# Editing a minibinder against a bacterial saccharopine dehydrogenase

The starting design was a helical minibinder of 65 residues, modelled against a bacterial saccharopine dehydrogenase.

Target sequence: MNAIATNTPTADAALRESAVVVYGAYGHTARFVVAELHRRGRTVILSGRNEEKLRELGERYPDAPIRVADVADPAALDRAFAGAGAVINCAGPFSETTLPVADAAIRAGAHYLDVAAEQAATASLFDTRGEQARAAGLVLAPSFAFYGALGDLLATAALGERSEADEITIAFGLDSWLPTEGSRLTGRTNAGRHLVFTGGRLRPFSYSEEQSEWRFPAPMGALAVTEFATADQVTIPRHLHTPEVRAVMNLAPLRDVNDANTPTPSPSPADALGRSAQTFLVEVVARTGDREHRAVAGGNDIYAVTAPLVVEAAERLLSGRHTTTGVLAAGEAFDAADFLRALTPDHLTRLELPSADAEPHTAEAEQHTTTAGAAR

Starting binder sequence: SYFRDVLENAEDVDEFIEYLKGLVGYLTEERAIEIAEEVMPPEELDEAIERIGEVIEEKERRIKK

Backbone model:
Amino acid sequence: MNAIATNTPTADAALRESAVVVYGAYGHTARFVVAELHRRGRTVILSGRNEEKLRELGERYPDAPIRVADVADPAALDRAFAGAGAVINCAGPFSETTLPVADAAIRAGAHYLDVAAEQAATASLFDTRGEQARAAGLVLAPSFAFYGALGDLLATAALGERSEADEITIAFGLDSWLPTEGSRLTGRTNAGRHLVFTGGRLRPFSYSEEQSEWRFPAPMGALAVTEFATADQVTIPRHLHTPEVRAVMNLAPLRDVNDANTPTPSPSPADALGRSAQTFLVEVVARTGDREHRAVAGGNDIYAVTAPLVVEAAERLLSGRHTTTGVLAAGEAFDAADFLRALTPDHLTRLELPSADAEPHTAEAEQHTTTAGAAR
Amino acid sequence: SYFRDVLENAEDVDEFIEYLKGLVGYLTEERAIEIAEEVMPPEELDEAIERIGEVIEEKERRIKK
Repeated sequence: MNAIATNTPTADAALRESAVVVYGAYGHTARFVVAELHRRGRTVILSGRNEEKLRELGERYPDAPIRVADVADPAALDRAFAGAGAVINCAGPFSETTLPVADAAIRAGAHYLDVAAEQAATASLFDTRGEQARAAGLVLAPSFAFYGALGDLLATAALGERSEADEITIAFGLDSWLPTEGSRLTGRTNAGRHLVFTGGRLRPFSYSEEQSEWRFPAPMGALAVTEFATADQVTIPRHLHTPEVRAVMNLAPLRDVNDANTPTPSPSPADALGRSAQTFLVEVVARTGDREHRAVAGGNDIYAVTAPLVVEAAERLLSGRHTTTGVLAAGEAFDAADFLRALTPDHLTRLELPSADAEPHTAEAEQHTTTAGAAR
Repeated sequence: SYFRDVLENAEDVDEFIEYLKGLVGYLTEERAIEIAEEVMPPEELDEAIERIGEVIEEKERRIKK
């Protein structure tokens, strides 16, 4: 729908006033999403299958409508999504929710976003829903989260006007990883089912104990890393032409996640946004021949940072600030550098993007490209 | 198709079914059979089709419960 560019309230004004449904609104990540939508003054509809949990959340948000719906009941989803401009799906397991929630969003004429880290759920939308989304004039943006959007946006911004690379590598540097209960369930469900984008194709991948070194920007410095599967390996190949999308993570957070005694995250008492004290740094390197193009983002709390990512996306969709329609990756749907700068400094406390005039670095790391788990 | 690419990596029916188990919430039985017909040796198709049906039926029971 094109807003009629007149001096009267029009379709643009109605779109800007559209509600956003948060499906699975009472989950850990979802609570940050609801809070961010509320802070921006967006009308939020609290949805999910658990009426009691929705009512408890609604006590904090007394003006937010509550619409109970189970994904097994498409008519309930249709009623819950009626009149909304966008749906943000925060409800795992995404093997059960992605397709029915996305389909109900399309039937309602609403844009769809999700925060899924499950690679197969994201791949399914790209494989099967592109024509439906385009025909409806809608955007479906899966994995619009710390994993799946931030790396994709950084890769896109690192390349600037380029859309090709020989290899894109995403390096995650986390001081810790205190997993939510949802993350532990997803990890158990997906054990042995991880995917990698290599040789120009998405392929089955098994983690190994092979390690390499990554030189993060100061003060983090050089850390041992191992190969790590992420939704960015599904999204990046949709719009950046490369045979290789690789991801690595330093060891400390992986030890945390693998320890059954690691607690769930807690807010830092001094943080006004309720974020945990966890730090992250994400560095993307896109290599073309002997040149490297780099981008870096950092901040706190990988679960909390998903909220400004997905909410900024929803706001841009509702105001027509997106490139096209269909199932889109983050860097495909939006101006990546502009998007990342809009979240800085409030949500990304560090952002380093190449300048338009800067020369890319010469690739010095080809003798160090042997990595833990690569091609295993 | 991403899913075709994933399943094409299977070297036999056992491996095909193993990879399929990670995809069952996202594929129809019809689509899974279509992929098997494209990527598997003919002598393995009858077994694959039967086992595809079993895997998808099991997942559908879990979702409905």

The binder's first helix lay across a site built from target helices and strands. Its opening residues, Ser1, Tyr2 and Phe3, hydrogen-bonded to the target's Asp127, while Asp5, Val6, Glu8 and Asn9 followed the target's strand residues, including Leu195, Arg201 and Pro204. Tyr19, in the binder's second helix, also reached Pro204, and the loop residue Tyr26 rested against the target's helices.

All structures and outcomes here were computed, and none was tested in the laboratory.

## Y2F

The first candidate removed the hydroxyl from the binder's Tyr2. This residue nestled among the target's Ala123, Phe126, Leu202, Val234 and Arg238, and its side chain hydrogen-bonded to the backbone of Val234.

Predicted affinity fell sharply, and the binder could no longer be placed reliably. Phenylalanine keeps the ring, so the missing hydrogen bond was the likely cause.

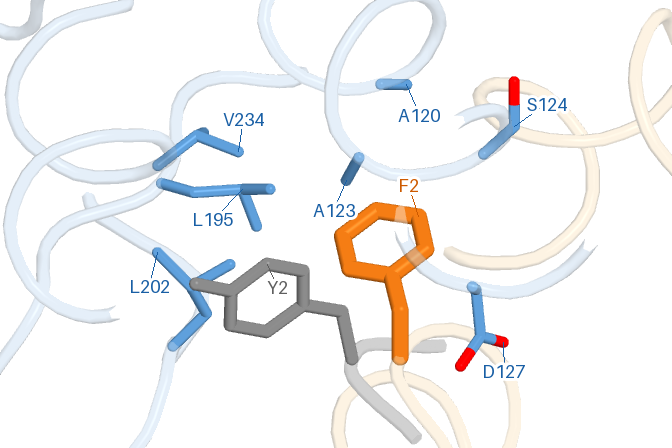
Y2F near the target's Ala123, Asp127, Leu202 and Val234, with the old side chain gray, the new one orange and target residues blue. In every panel, a dashed line is a polar contact in that particular model; the description keeps to bonds found in a majority of the models.

## E8F

Glu8, in the binder's first helix, formed a salt bridge with the target's Arg201 before being exchanged for an aromatic residue.

Predicted binding was essentially unchanged, so the edit was not kept. Phe8 found no lasting contact with the target. The salt bridge apparently contributed little, as is common when charged pairs compete with water.

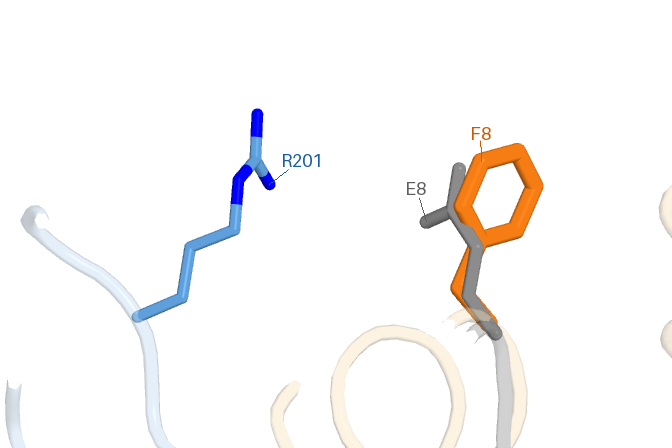
E8F beside the target's Arg201.

## D5R

This edit reversed the charge of the binder's Asp5, which lay against the target's Arg201 one helical turn before Glu8.

The candidate was a much poorer predicted binder, with no dependable docking position. A long, positive side chain may have both crowded and repelled Arg201.

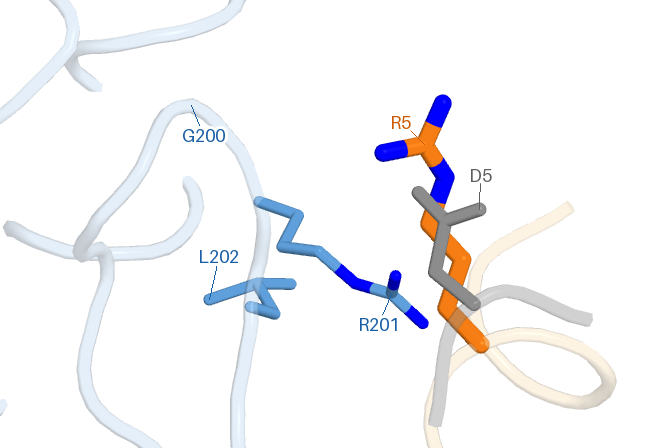
D5R with the target's Gly200, Arg201 and Leu202.

## Y19E

Tyr19 reached from the binder's second helix to the target's Pro204. Glutamate replaced its ring with a flexible acid.

The candidate underperformed in silico. Glu19 only grazed the target's Arg193, and the binder shifted. Its Tyr2 lost contact with Phe126 and the hydrogen bonds to Asp127 and Val234, instead meeting Gln119 and Ala120 and bonding to the backbone of Arg193. Aromatic rings stack well against proline, so Tyr19 may have helped hold the binder's orientation.

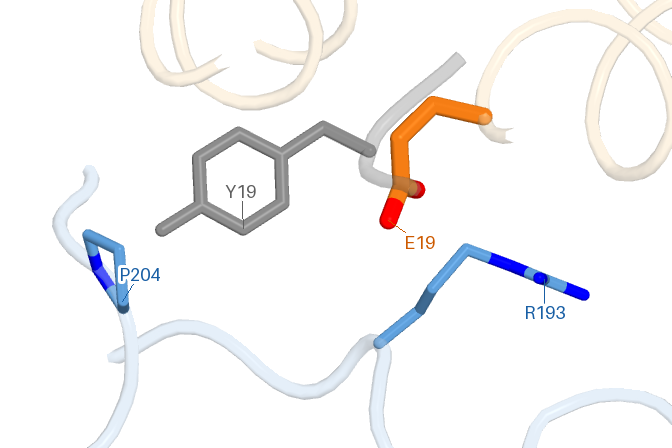
Y19E with the target's Arg193 and Pro204.

## Y26T

The binder's loop residue Tyr26 lay against the target's Ser95, Ala120, Ala121 and Ser124, and hydrogen-bonded to the backbones of Ser95 and Ala121. Threonine offered a hydroxyl on a much shorter side chain.

Predicted affinity dropped steeply, and the binder's placement became uncertain. Threonine probably could neither cover these small residues as the ring had nor reach the same backbone groups.

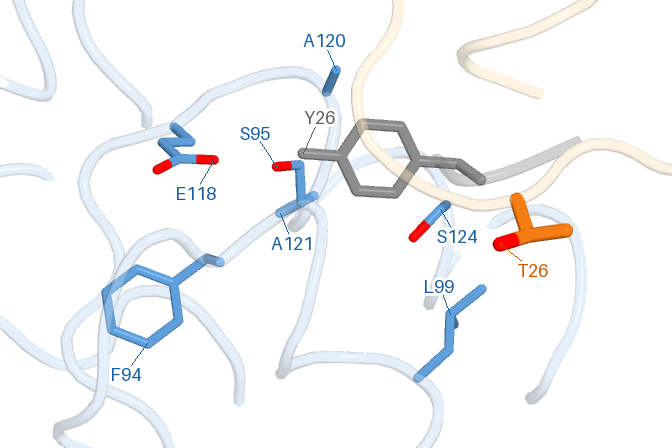
Y26T laid onto the earlier design's pose, near the target's Ser95, Ala120, Ala121 and Ser124.

## V6I

Val6, in the binder's first helix, touched the target's Leu195 and Pro204. Isoleucine lengthened one branch by a carbon.

The candidate was a better predicted binder and became the best design so far. Ile6 kept both contacts and also reached Leu202, probably filling this hydrophobic patch more completely. The gain came even though the binder's Phe3 lost contact with Ala120 and its Tyr26 lost the hydrogen bond to Ala121.

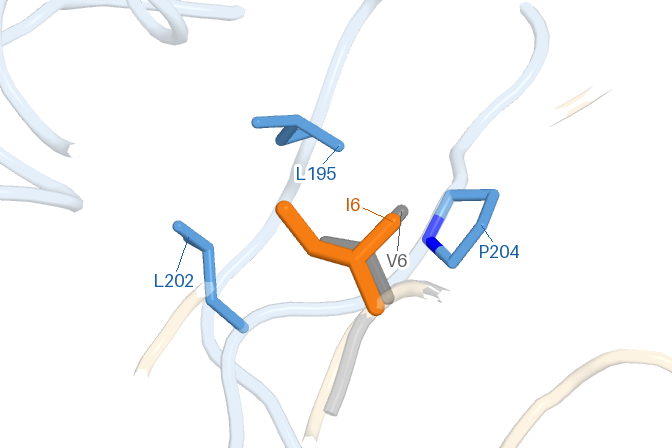
V6I among the target's Leu195, Leu202 and Pro204.

## I6N

With V6I carried forward, the binder's Ile6 sat against the target's Leu195, Leu202 and Pro204. Asparagine put an amide in its place.

This candidate underperformed badly in silico and yielded no trustworthy binding arrangement. Burying an amide means stripping away its water, and these nonpolar side chains presumably offered no hydrogen bonds in return.

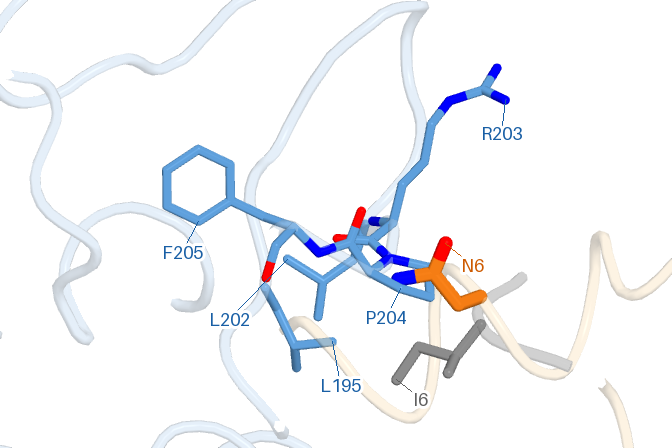
I6N laid onto the earlier design's pose, near the target's Leu195, Leu202 and Pro204.

## Y26K

In the best design so far, the binder's Tyr26 still covered the target's Ser95, Ala120, Ala121 and Ser124. Lysine substituted a long, positively charged chain.

The result was a far poorer predicted binder that could not be docked convincingly. Since short threonine and long lysine both fared poorly, the likely requirement was the broad, flat surface of a ring.

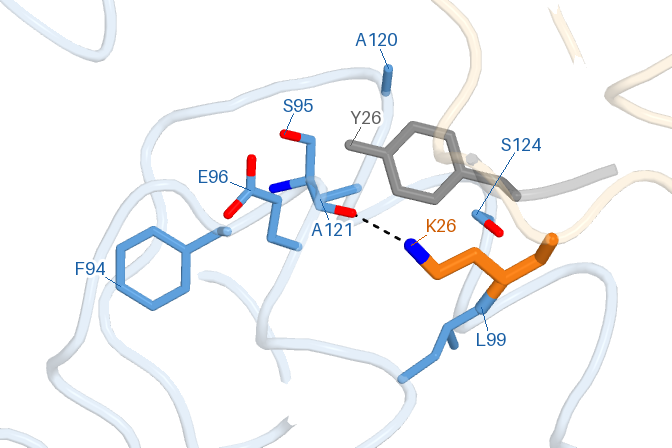
Y26K near the target's Ser95, Glu96, Ala120, Ala121 and Ser124.

## L23Y

Leu23, in the binder's second helix, only brushed the target's Ala120. Tyrosine supplied a larger side chain.

The candidate performed about equally in silico and was set aside. Tyr23 settled against Ala120, and the binder's Phe3 regained its contact with that residue. The contacts alone did not explain why this extra packing brought no benefit.

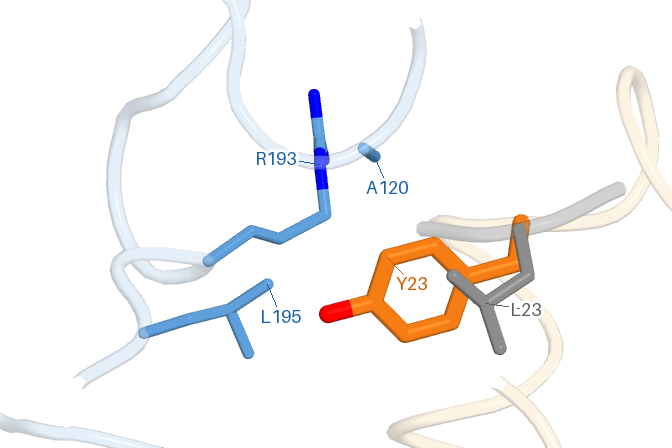
L23Y with the target's Ala120, Arg193 and Leu195.

## N9Q

The binder's Asn9 now hydrogen-bonded to the target's Arg203 and lay against both Arg203 and Pro204. Glutamine moved the amide one carbon farther from the first helix.

Predicted affinity held steady, and asparagine stayed. Gln9 kept the hydrogen bond and the Pro204 contact but fitted less closely against Arg203, suggesting that exact length mattered little here.

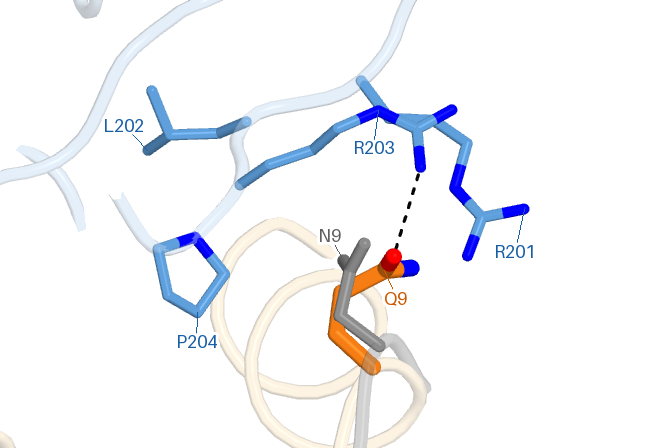
N9Q alongside the target's Arg203 and Pro204.

## I6M

Methionine, hydrophobic but unbranched, replaced the binder's Ile6 where it met the target's Leu195, Leu202 and Pro204.

Predicted affinity fell a long way. Met6 touched both leucines but lost Pro204. Together with the valine, isoleucine and asparagine results, this suggested that the patch needed both nonpolar character and a compact shape, branched close to the backbone.

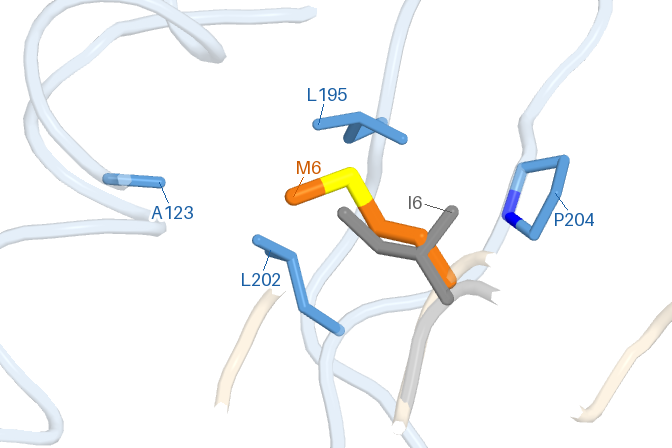
I6M among the target's Ala123, Leu195, Leu202 and Pro204.

## L45V

Leu45, in the binder's fourth helix, had no persistent contact with the target. The edit shortened it to valine.

The candidate was neither a better nor a poorer predicted binder, and leucine remained. Val45 also stayed clear of the target, which probably explained the indifference.

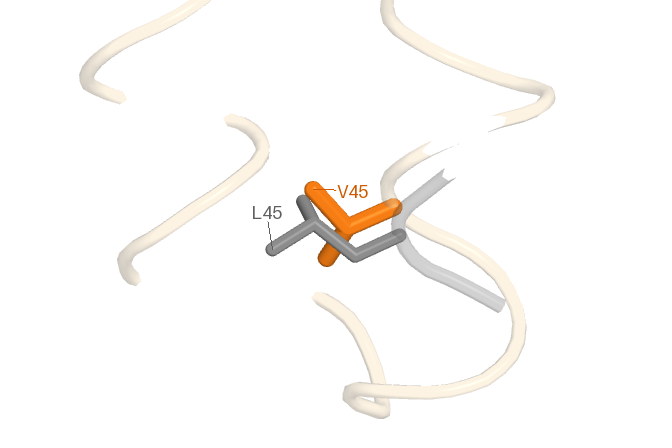
L45V, with no target residue close enough to be drawn.

## G25A

Gly25, just before Tyr26 in the binder's loop, made only glancing contact with the target's Leu99. Alanine added a methyl group.

The candidate outperformed the best design so far in silico and took its place. Ala25 rested against the target's Ser95. That contact may account for the gain, and because alanine restricts the backbone more than glycine does, it may also have steadied the loop carrying Tyr26.

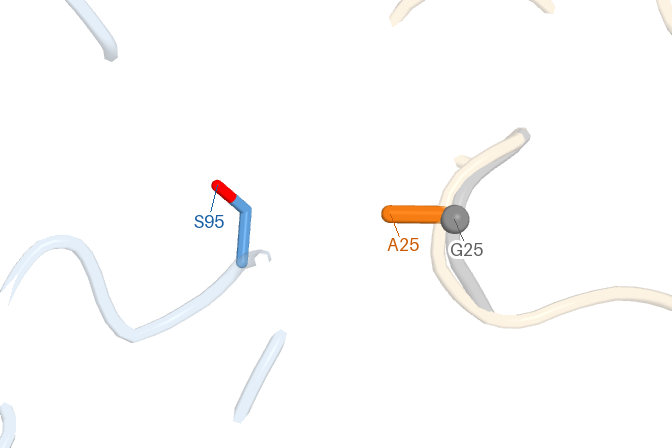
G25A beside the target's Ser95.

## F3Y

On the design carrying V6I and G25A, this edit added a hydroxyl to the binder's Phe3. Its ring lay against the target's Ala123 and Ser124, and its backbone hydrogen-bonded to Asp127.

Predicted affinity plunged, leaving the binder's position unresolved. Tyrosine can make the same backbone bond, so the hydroxyl probably lacked room or a polar partner.

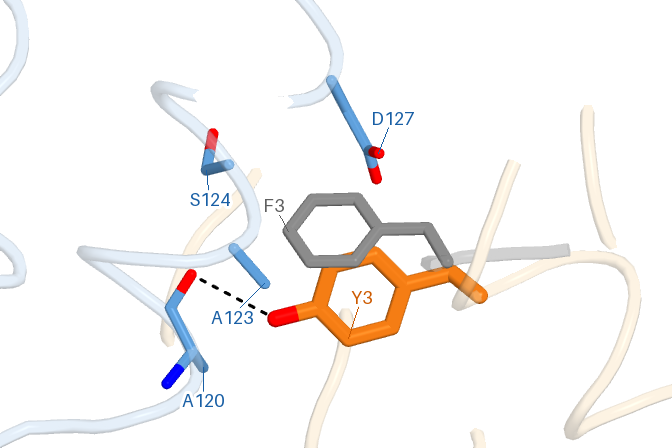
F3Y near the target's Ala120, Ala123, Ser124 and Asp127.

## N9V

In the best design so far, the binder's Asn9 touched the target's Arg203 and Pro204 without its earlier hydrogen bond. Valine made the position nonpolar.

Predicted binding stayed about level, and the edit was not adopted. Val9 touched the same residues. With asparagine, glutamine and valine all comparable, the amide appeared dispensable.

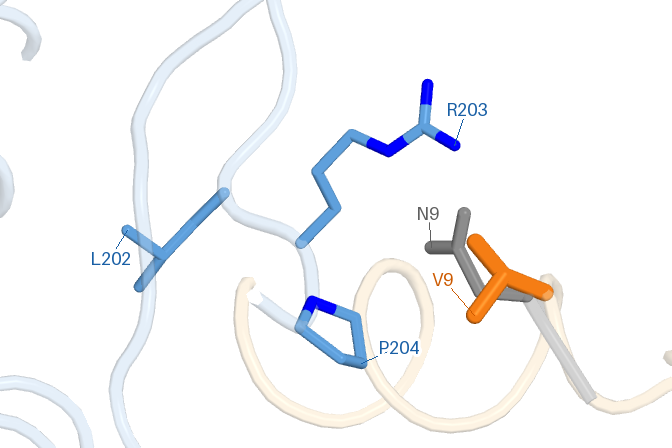
N9V with the target's Leu202, Arg203 and Pro204.

## The final design

The best design overall carried V6I and G25A. It was a far better predicted binder than the starting design, and its interface was modelled with confidence.

Final binder sequence: SYFRDILENAEDVDEFIEYLKGLVAYLTEERAIEIAEEVMPPEELDEAIERIGEVIEEKERRIKK

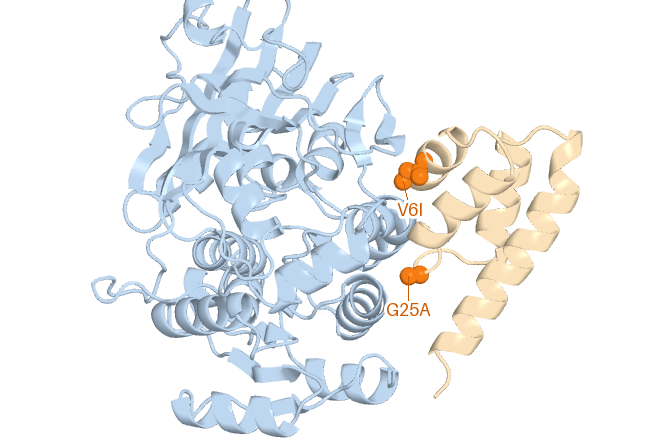
The whole final complex, with the target pale blue, the binder pale orange and the side chains that differ from the start as orange spheres.

## What this target wants from a binder

The predictions favored an interface carried by binder positions 2, 3, 6 and 26, supported by 5, 19 and 25. At the start of the first helix, which hydrogen-bonded to the target's Asp127, they favored tyrosine at 2, able to bond to the Val234 backbone, and phenylalanine at 3, against Ala123 and Ser124. These similar rings were not interchangeable in either direction.

Position 6 did best with branched, hydrophobic isoleucine against the target's Leu195, Leu202 and Pro204. Tyrosine was preferred at 26, over the small residues around Ala121, and at 19, against Pro204. Alanine at 25 suited the spot beside Ser95, and aspartate at 5 suited Arg201. Positions 8, 9, 23 and 45 tolerated the substitutions tried without gaining from them.

The computed results argued against a polar or unbranched side chain at 6, a long positive one at 5, and giving up the rings at 19 or 26. They favored keeping those aromatic residues and filling nearby gaps with small nonpolar additions.